A nanobody against a Bacteroidota nucleotidyltransferase domain-containing protein

Target sequence: MENTLNSLISSLKLLSNNKCYLFGSIIDENRNLKNDIDILILYKNENEPKIIREKLDQILILFPIHIIFLTYEEEDELNFIQRVNAVLI

Starting nanobody: DVQLVESGGGLVQAGGSLGLSCAASGTISSIHVMGWYRQAPGKQREMVATSLYSGGTVYADSAKGRFTISRDNAKNTVYLQMNSLKPEDTAVYYCNYLQIEGGSGYGDYWGQGTQVTVSS

In silico complex, binder last:
């Protein structure tokens, strides 16, 4: 888990046009390697989710990582970050 | 569409307990967040607790240690057990169901609310 998480965070930090957040059980003090990693990625262009998944492909097959994509406008409407207490990467 | 049916509210004395339930029916997605919000008179609606499809939970600071959210995935039902209730917990409690449809769509559904009143 820790090596996979570090690799994921490093890859996500390279996405200069996207704000990325962790949420769910991974931000719990009692992390478990069986727990999924939950990621929120904010984006603008419709093709970004496919491109981002392709960039992350080798990490995504190693561990159960769930990625939620919202546009910035959708997040403004939903306040998903506040709903799940997501943490900026 | 998703329909939500809330139950379990009522009147209780300070220090008491209540359990809320919320059953979701209709088109249920594999990626969703269910939760409980509350709104006291003259205040904005606030999150109390959420349950993620992946098993994680999030609690507001005011709920930590006193409230427990749980779910029964077979029934698409989420529960809120509220213990050590205080008068400031008095509010209308709303069930929320947010489903995410992959990179382009979402559904945000709300129950009609159930009144919880905590007397001193």
């Amino acid at each position: 888990m820790e090596n996979t998480l570090n690799s994921l965070i490093s890859s996500l930090k390279l996405l200069s046009n996207n704000k990325c957040y962790l949420f769910g059980s991974i931000i719990d003090e009692n992390r478990n390697l069986k727990n999924d990693i939950d990621i929120l990625i904010l984006y603008k262009n419709e093709n970004e989710p496919k491109i981002i998944r392709e960039k992350l492909d080798q990490i995504l097959i190693l561990f159960p990582i769930h990625i939620i994509f919202l546009t910035y406008e959708e997040e403004d409407e939903l306040n998903f970050i506040q709903r799940v207490n997501a943490v900026l990467i | 569409d998703v329909q939500l049916v809330e139950s379990g509210g009522g009147l209780v004395q300070a220090g008491g307990s209540l359990g809320l339930s919320c059953a979701a029916s209709g088109t249920i997605s594999s990626i969703h967040v269910m939760g409980w919000y509350r709104q006291a008179p003259g205040k904005q609606r606030e999150m109390v607790a959420t349950s993620l499809y992946s098993g994680g939970t999030v609690y507001a600071d005011s709920a930590k240690g006193r409230f427990t959210i749980s779910r029964d995935n077979a029934k698409n039902t989420v529960y809120l057990q509220m213990n050590s209730l205080k008068p400031e917990d008095t509010a209308v409690y709303y069930c929320n169901y947010l489903q995410i449809e992959g990179g382009s769509g979402y559904g945000d559904y709300w129950g009609q609310g159930t009144q919880v009143t905590v007397s001193s």

The site joins a hydrophobic patch on the target (Phe23, Ile68, Leu78, Phe80, Val84) with charged residues, including Asp38 and Arg83. All structures and binding outcomes here are computed predictions, untested by experiment. Numbering is sequential along each chain, without an antibody scheme.

Each design mutates the parent, the best binder so far. Mutated residues belong to the binder, and the partners they contact belong to the target.

1. V33Y and D108K alter CDR1's Val33, which rests against Phe80 and Val84, and CDR3's Asp108, which touches Leu78 and salt-bridges Arg83. The variant is predicted to associate less readily than the parent. No reliable pose emerges; lysine may repel Arg83, or tyrosine may crowd the patch.

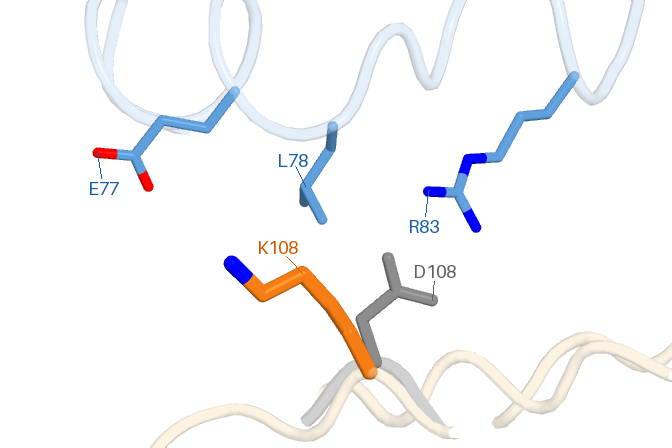
D108K on the parent's pose near target Leu78 and Arg83, with the old side chain gray, the new orange and target residues blue. Here and below, any dashes link polar atoms that lie close in one sampled model; the discussion ignores those that don't recur across predictions.

2. Y53I, S54T and L98K replace CDR2's Tyr53 and Ser54, both hydrogen-bonded to Asp38, and CDR3's Leu98, nestled against Leu78, Phe80 and Arg83. Here the mutations lower predicted binding. The placement is uncertain, but isoleucine lacks tyrosine's hydroxyl, and lysine probably suits neither hydrophobic neighbors nor arginine.

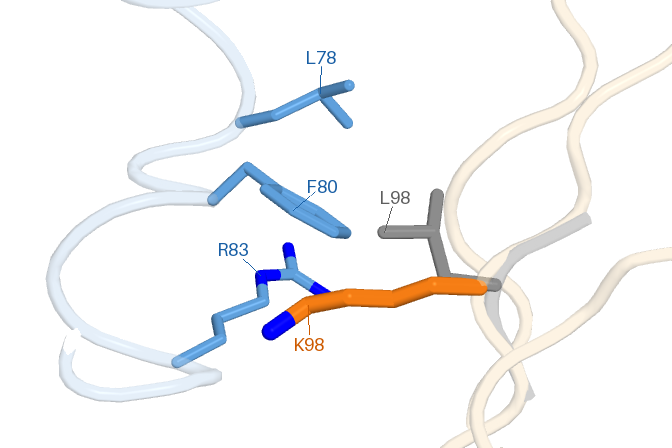
L98K on the parent's pose, near target Leu78, Phe80 and Arg83.

3. T50K, S54D and D108S change CDR2's Thr50, hydrogen-bonded to Arg83's backbone, and the partners of Asp38 and Arg83 just met. In the model, they seem to hurt binding. No pose is convincing. Plausibly, Lys50 and Asp54 each meet a like charge, while serine forfeits the salt bridge.

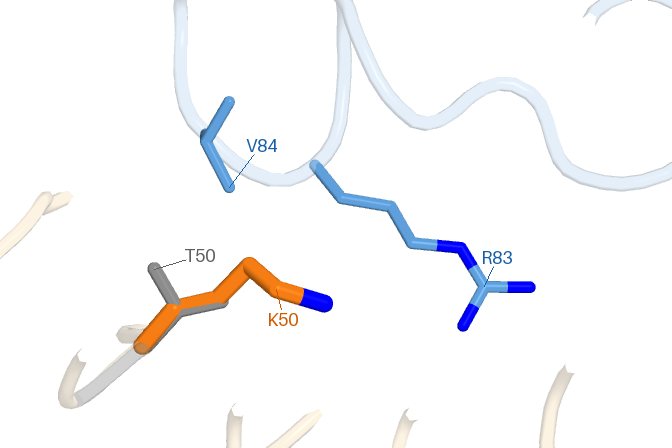
T50K on the parent's pose, near target Arg83 and Val84.

4. V33A, Y53F and I100V trim Val33 beside Phe80, Tyr53 beside Asp38, and CDR3's Ile100, which leans on Ile68. This variant is expected to associate less readily. Its pose is unresolved; even conservative trims may sacrifice needed packing or a hydrogen bond.

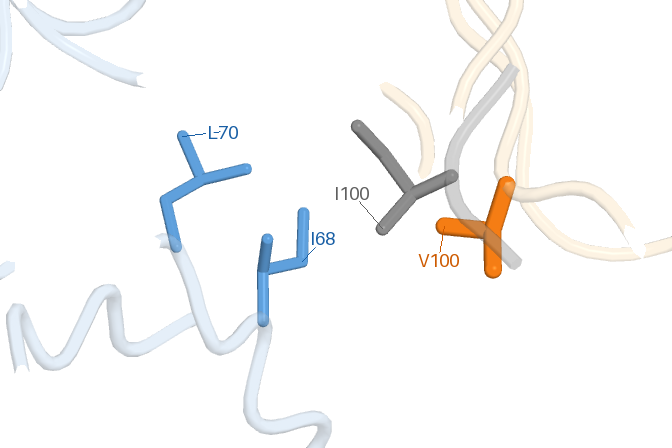
I100V on the parent's pose, near target Ile68 and Leu70.

5. V58I, I100K and S104E change CDR2's Val58, against Val84 and Asn85; Ile100, against Ile68; and CDR3's Ser104, which grazes Tyr43 and Glu74. Here computed binding falls. Without a dependable pose, the suspects include lysine on a hydrophobic surface and glutamate near acidic Glu74.

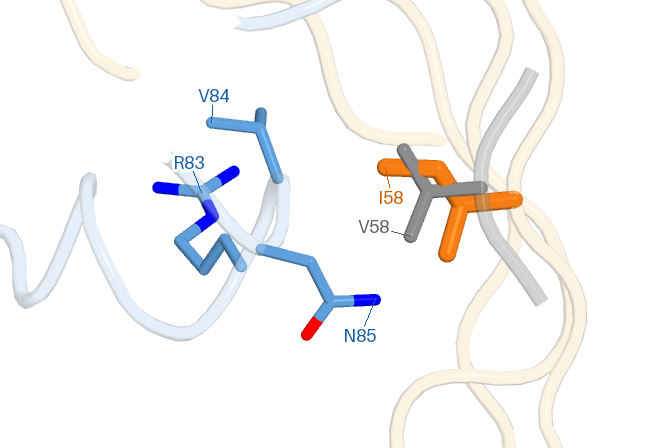
V58I near target Arg83, Val84 and Asn85.

6. Y53I, G56L and I100V alter Tyr53, which contacts Asp38 and His66; CDR2's Gly56, which brushes Ser25; and Ile100, beside Ile68. They seem to hurt predicted binding. The placement is again doubtful, and the lost hydroxyl, added bulk or shortened side chain could each contribute.

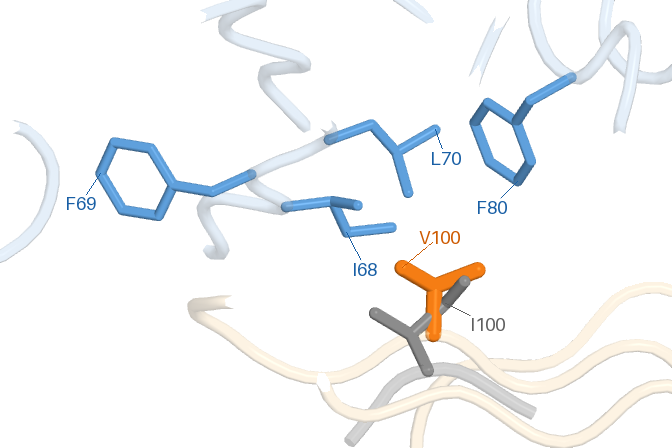
I100V near target Ile68, Leu70 and Phe80.

7. E101S, G102D and S104K change CDR3, where Glu101 has no lasting partner, Gly102 skims Phe69, and Ser104 skims Tyr43 and Glu74. The variant is predicted to associate more readily and becomes the parent. Asp102 forms a salt bridge with Arg53, the likeliest benefit, while Ser101 and Lys104 make no stable contact. Binder Ile100 also reaches Leu70, although binder Val33 leaves Val84 and binder Leu98 leaves Arg83.

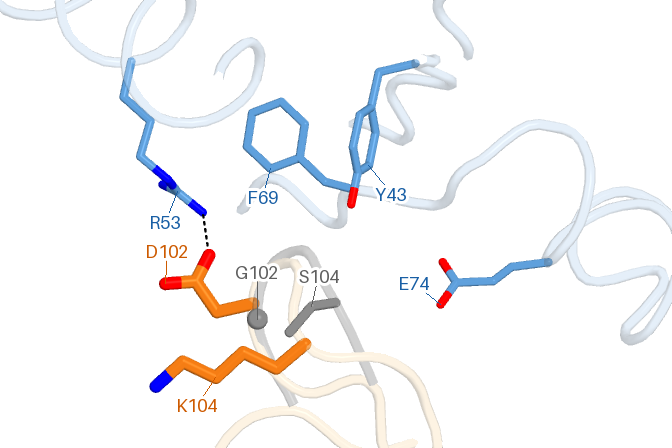
G102D and S104K near target Tyr43, Arg53, Phe69 and Glu74.

8. G56T, K104R and D108E replace Gly56 near Ser25, the unpartnered Lys104, and Asp108, which meets Leu78 and Arg83. Here the mutations raise predicted binding and are all carried forward. Thr56 hydrogen-bonds to Asp28, and Glu108 keeps the Arg83 bridge. Arg104 lies against Tyr43 and Pro49, hydrogen-bonds to Tyr43 and pairs with Glu46. The pose shifts: binder Tyr53 gains a hydrogen bond to Asp38, while binder Ser54 and Tyr106 lose theirs to Asp38 and Glu77. The new polar contacts probably outweigh these losses, though no mutation is isolated.

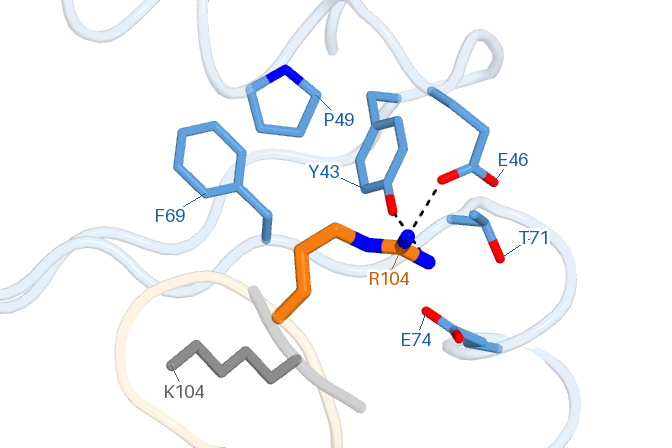
K104R, with the binders superimposed, near target Tyr43, Glu46 and Pro49.

9. V58T and E108D alter Val58, against Val84 and Asn85, and Glu108, paired with Arg83. The pair seems to hurt modelled binding. Asp108 keeps the bridge and regains Leu78, but Thr58 only grazes its neighbors. Binder Thr56, Gly103 and Arg104 lose hydrogen bonds to Asp28, Phe69 and Tyr43, although binder Tyr106 recovers Glu77. Poorer packing by polar threonine, or the shorter acid, may unsettle the loops.

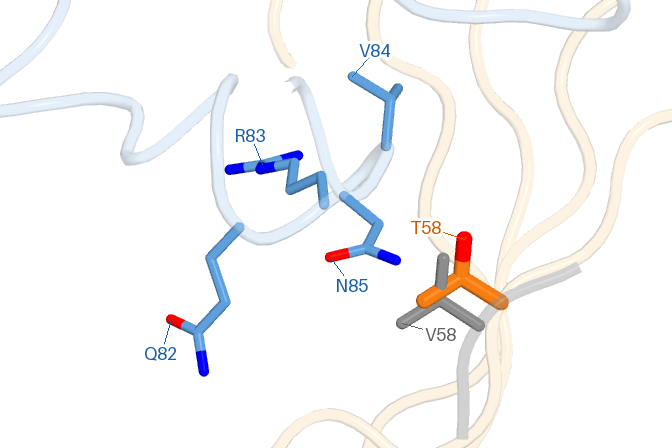
V58T near target Gln82, Arg83, Val84 and Asn85.

10. L52V, L98N and I100T change CDR2's Leu52, against Phe23; Leu98, against Leu78, Phe80 and Arg83; and Ile100, against Ile68, Leu70 and Phe80. The variant is predicted to associate far less readily. No trustworthy pose results, probably because smaller or polar side chains cover the hydrophobic patch poorly.

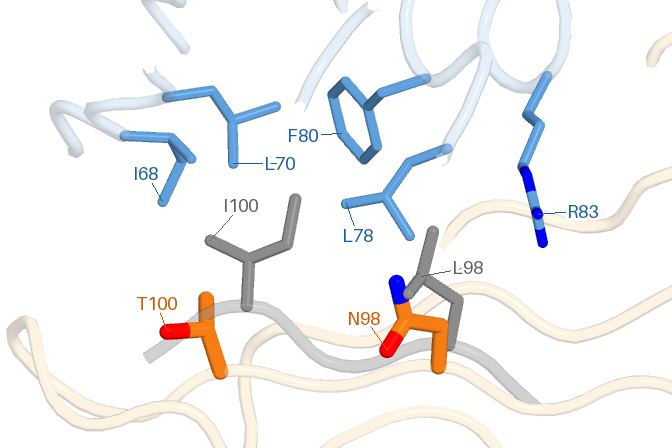
L98N and I100T on the parent's pose, near target Ile68, Leu78 and Phe80.

11. L98R and I100R replace the two binder residues that share Phe80. Here computed binding drops sharply. The pose is undetermined, but burying positive charges on a hydrophobic surface near Arg83 is likely costly.

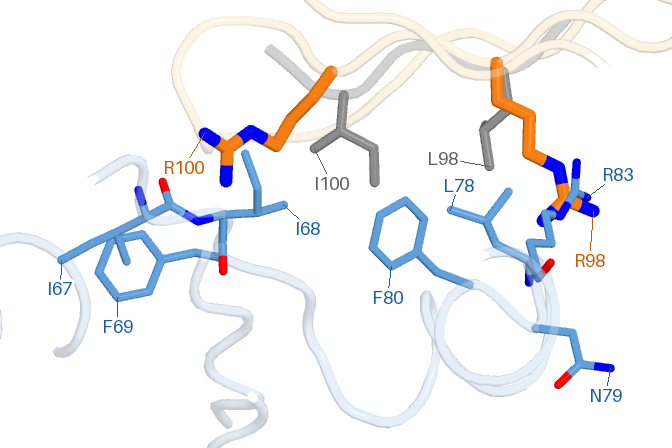
L98R and I100R on the parent's pose, near target Ile68, Phe80 and Arg83.

12. Y53K, L98F and Y106Q alter Tyr53, hydrogen-bonded to Asp38 and His66; Leu98, beside Phe80; and CDR3's Tyr106, against Glu74 and Leu78. They seem to hurt predicted binding badly, and no clear pose emerges. Phenylalanine may be the wrong shape despite being hydrophobic, or the tyrosine rings may be missed.

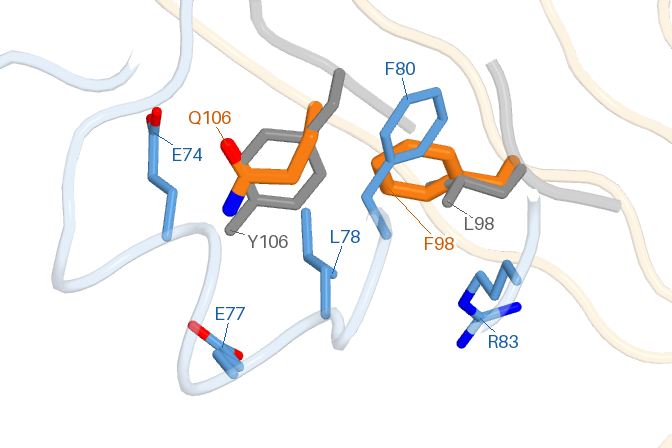
L98F and Y106Q near target Glu74, Leu78, Phe80 and Arg83.

13. V58L and L98Y enlarge Val58, beside Val84 and Asn85, and Leu98, beside Leu78, Phe80 and Arg83. This variant is expected to associate much less readily. Its placement is unreliable, and either position may lack room for extra bulk.

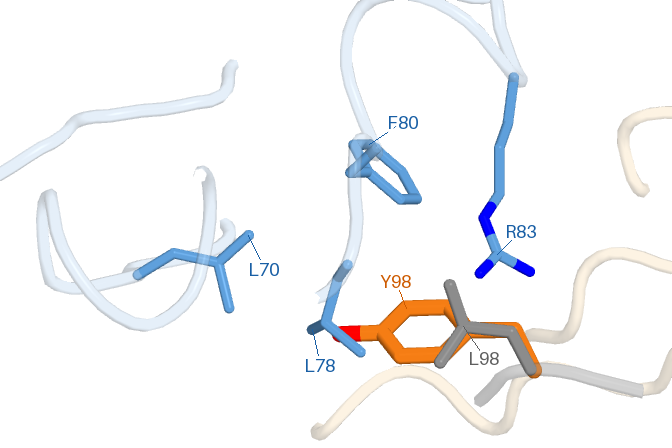
L98Y on the parent's pose, near target Leu78, Phe80 and Arg83.

14. S29G and I100L change CDR1's Ser29, which has no lasting partner, and Ile100, against Ile68, Leu70 and Phe80. Here predicted binding rises, making this the parent. Gly29 remains unpartnered, Leu100 keeps Ile68 and Phe80 but leaves Leu70, and binder Val58 gains Arg83. These contacts do not clearly explain the gain; leucine's branching or glycine's flexibility may help.

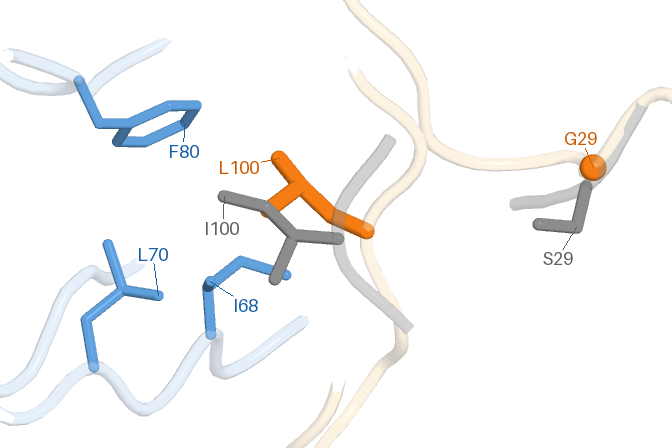
S29G and I100L, with target Ile68, Leu70 and Phe80.

15. L52F and G103F replace Leu52, against Phe23, and CDR3's Gly103, whose backbone hydrogen-bonds to those of Ile67 and Phe69. They seem to hurt modelled binding severely. With no credible pose, one can only infer that a ring obstructs the close backbone pairing or crowds Phe23.

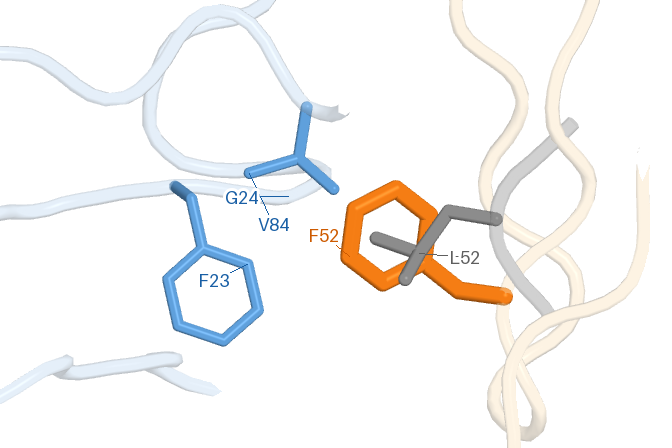
L52F near target Phe23, Gly24 and Val84.

16. Y53R and L98A change Tyr53, bonded to Asp38 and His66, and Leu98, against Leu78, Phe80 and Arg83. The variant is predicted to associate far less readily, and its pose is unsettled. Alanine may leave a cavity, while arginine, though complementary to Asp38 in charge, may not reproduce tyrosine's geometry.

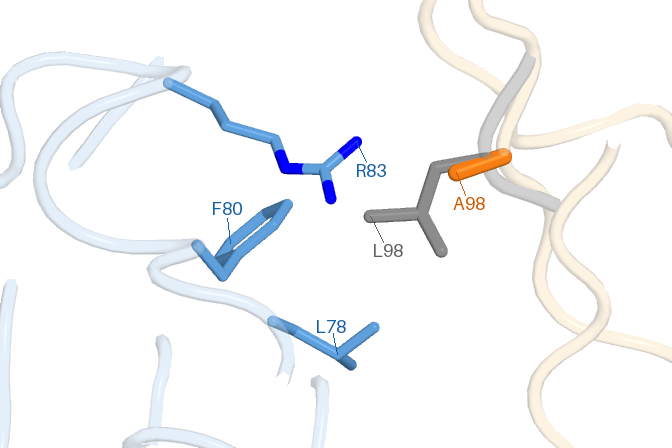
L98A on the parent's pose, near target Leu78, Phe80 and Arg83.

17. I31T, L100V and Y106F alter CDR1's Ile31, against His66 and Ile68; Leu100, against Ile68 and Phe80; and Tyr106, against Glu74 and Leu78. Here computed binding falls steeply. Phe106 keeps both partners, but Thr31 disengages and Val100 loses Phe80. Binder Tyr53, Ser54 and Thr56 also lose hydrogen bonds to His66, Arg31 and Asp28. Thinner hydrophobic cover probably loosens the wider interface.

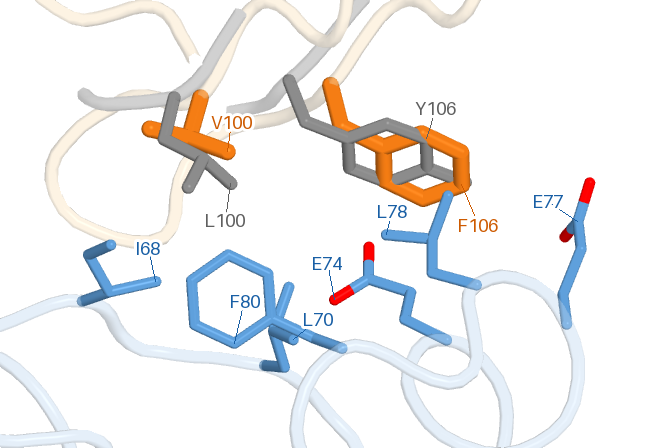
L100V and Y106F near target Ile68, Glu74, Leu78 and Phe80.

Design 14 is the best overall, with a confidently modelled interface and far better predicted binding than the start. It carries S29G, G56T, I100L, E101S, G102D, S104R and D108E.

Final nanobody: DVQLVESGGGLVQAGGSLGLSCAASGTIGSIHVMGWYRQAPGKQREMVATSLYSGTTVYADSAKGRFTISRDNAKNTVYLQMNSLKPEDTAVYYCNYLQLSDGRGYGEYWGQGTQVTVSS

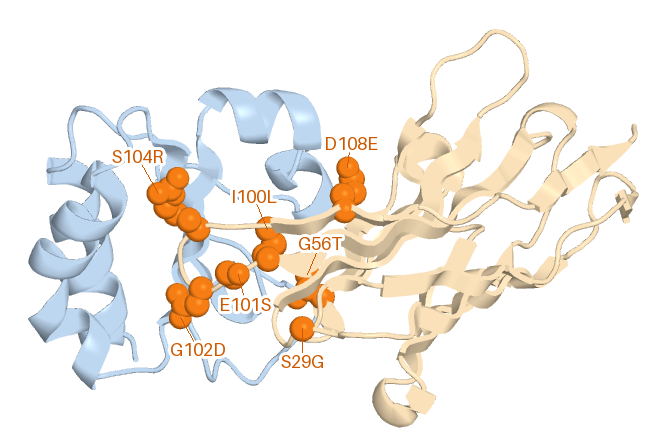
The final complex, with the target pale blue, the binder pale orange and side chains that differ from the start as orange spheres.

The predictions favor medium-sized aliphatic side chains over the target's hydrophobic patch: Ile31 and Leu100 on Ile68, Leu98 on Leu78 and Phe80, Leu52 on Phe23, and Val58 on Val84. Binder Tyr106 adds a ring against Leu78, and Gly103 pairs with the target's backbone.

Around that core, they favor matched polar partners: binder Asp102 for Arg53, Arg104 for Tyr43, Thr56 for Asp28, and Tyr53 for Asp38 and His66. Target Arg83 is a hub, engaging an acid at binder position 108 along with binder Thr50, Asn96 and framework Tyr37.

They disfavor charged, polar or smaller residues at binder positions 98 and 100, rings at 98, replacing Tyr53, and losing the acid at 108. Because every design combines mutations, these preferences remain inferences, with Leu98 and Tyr53 among the best supported.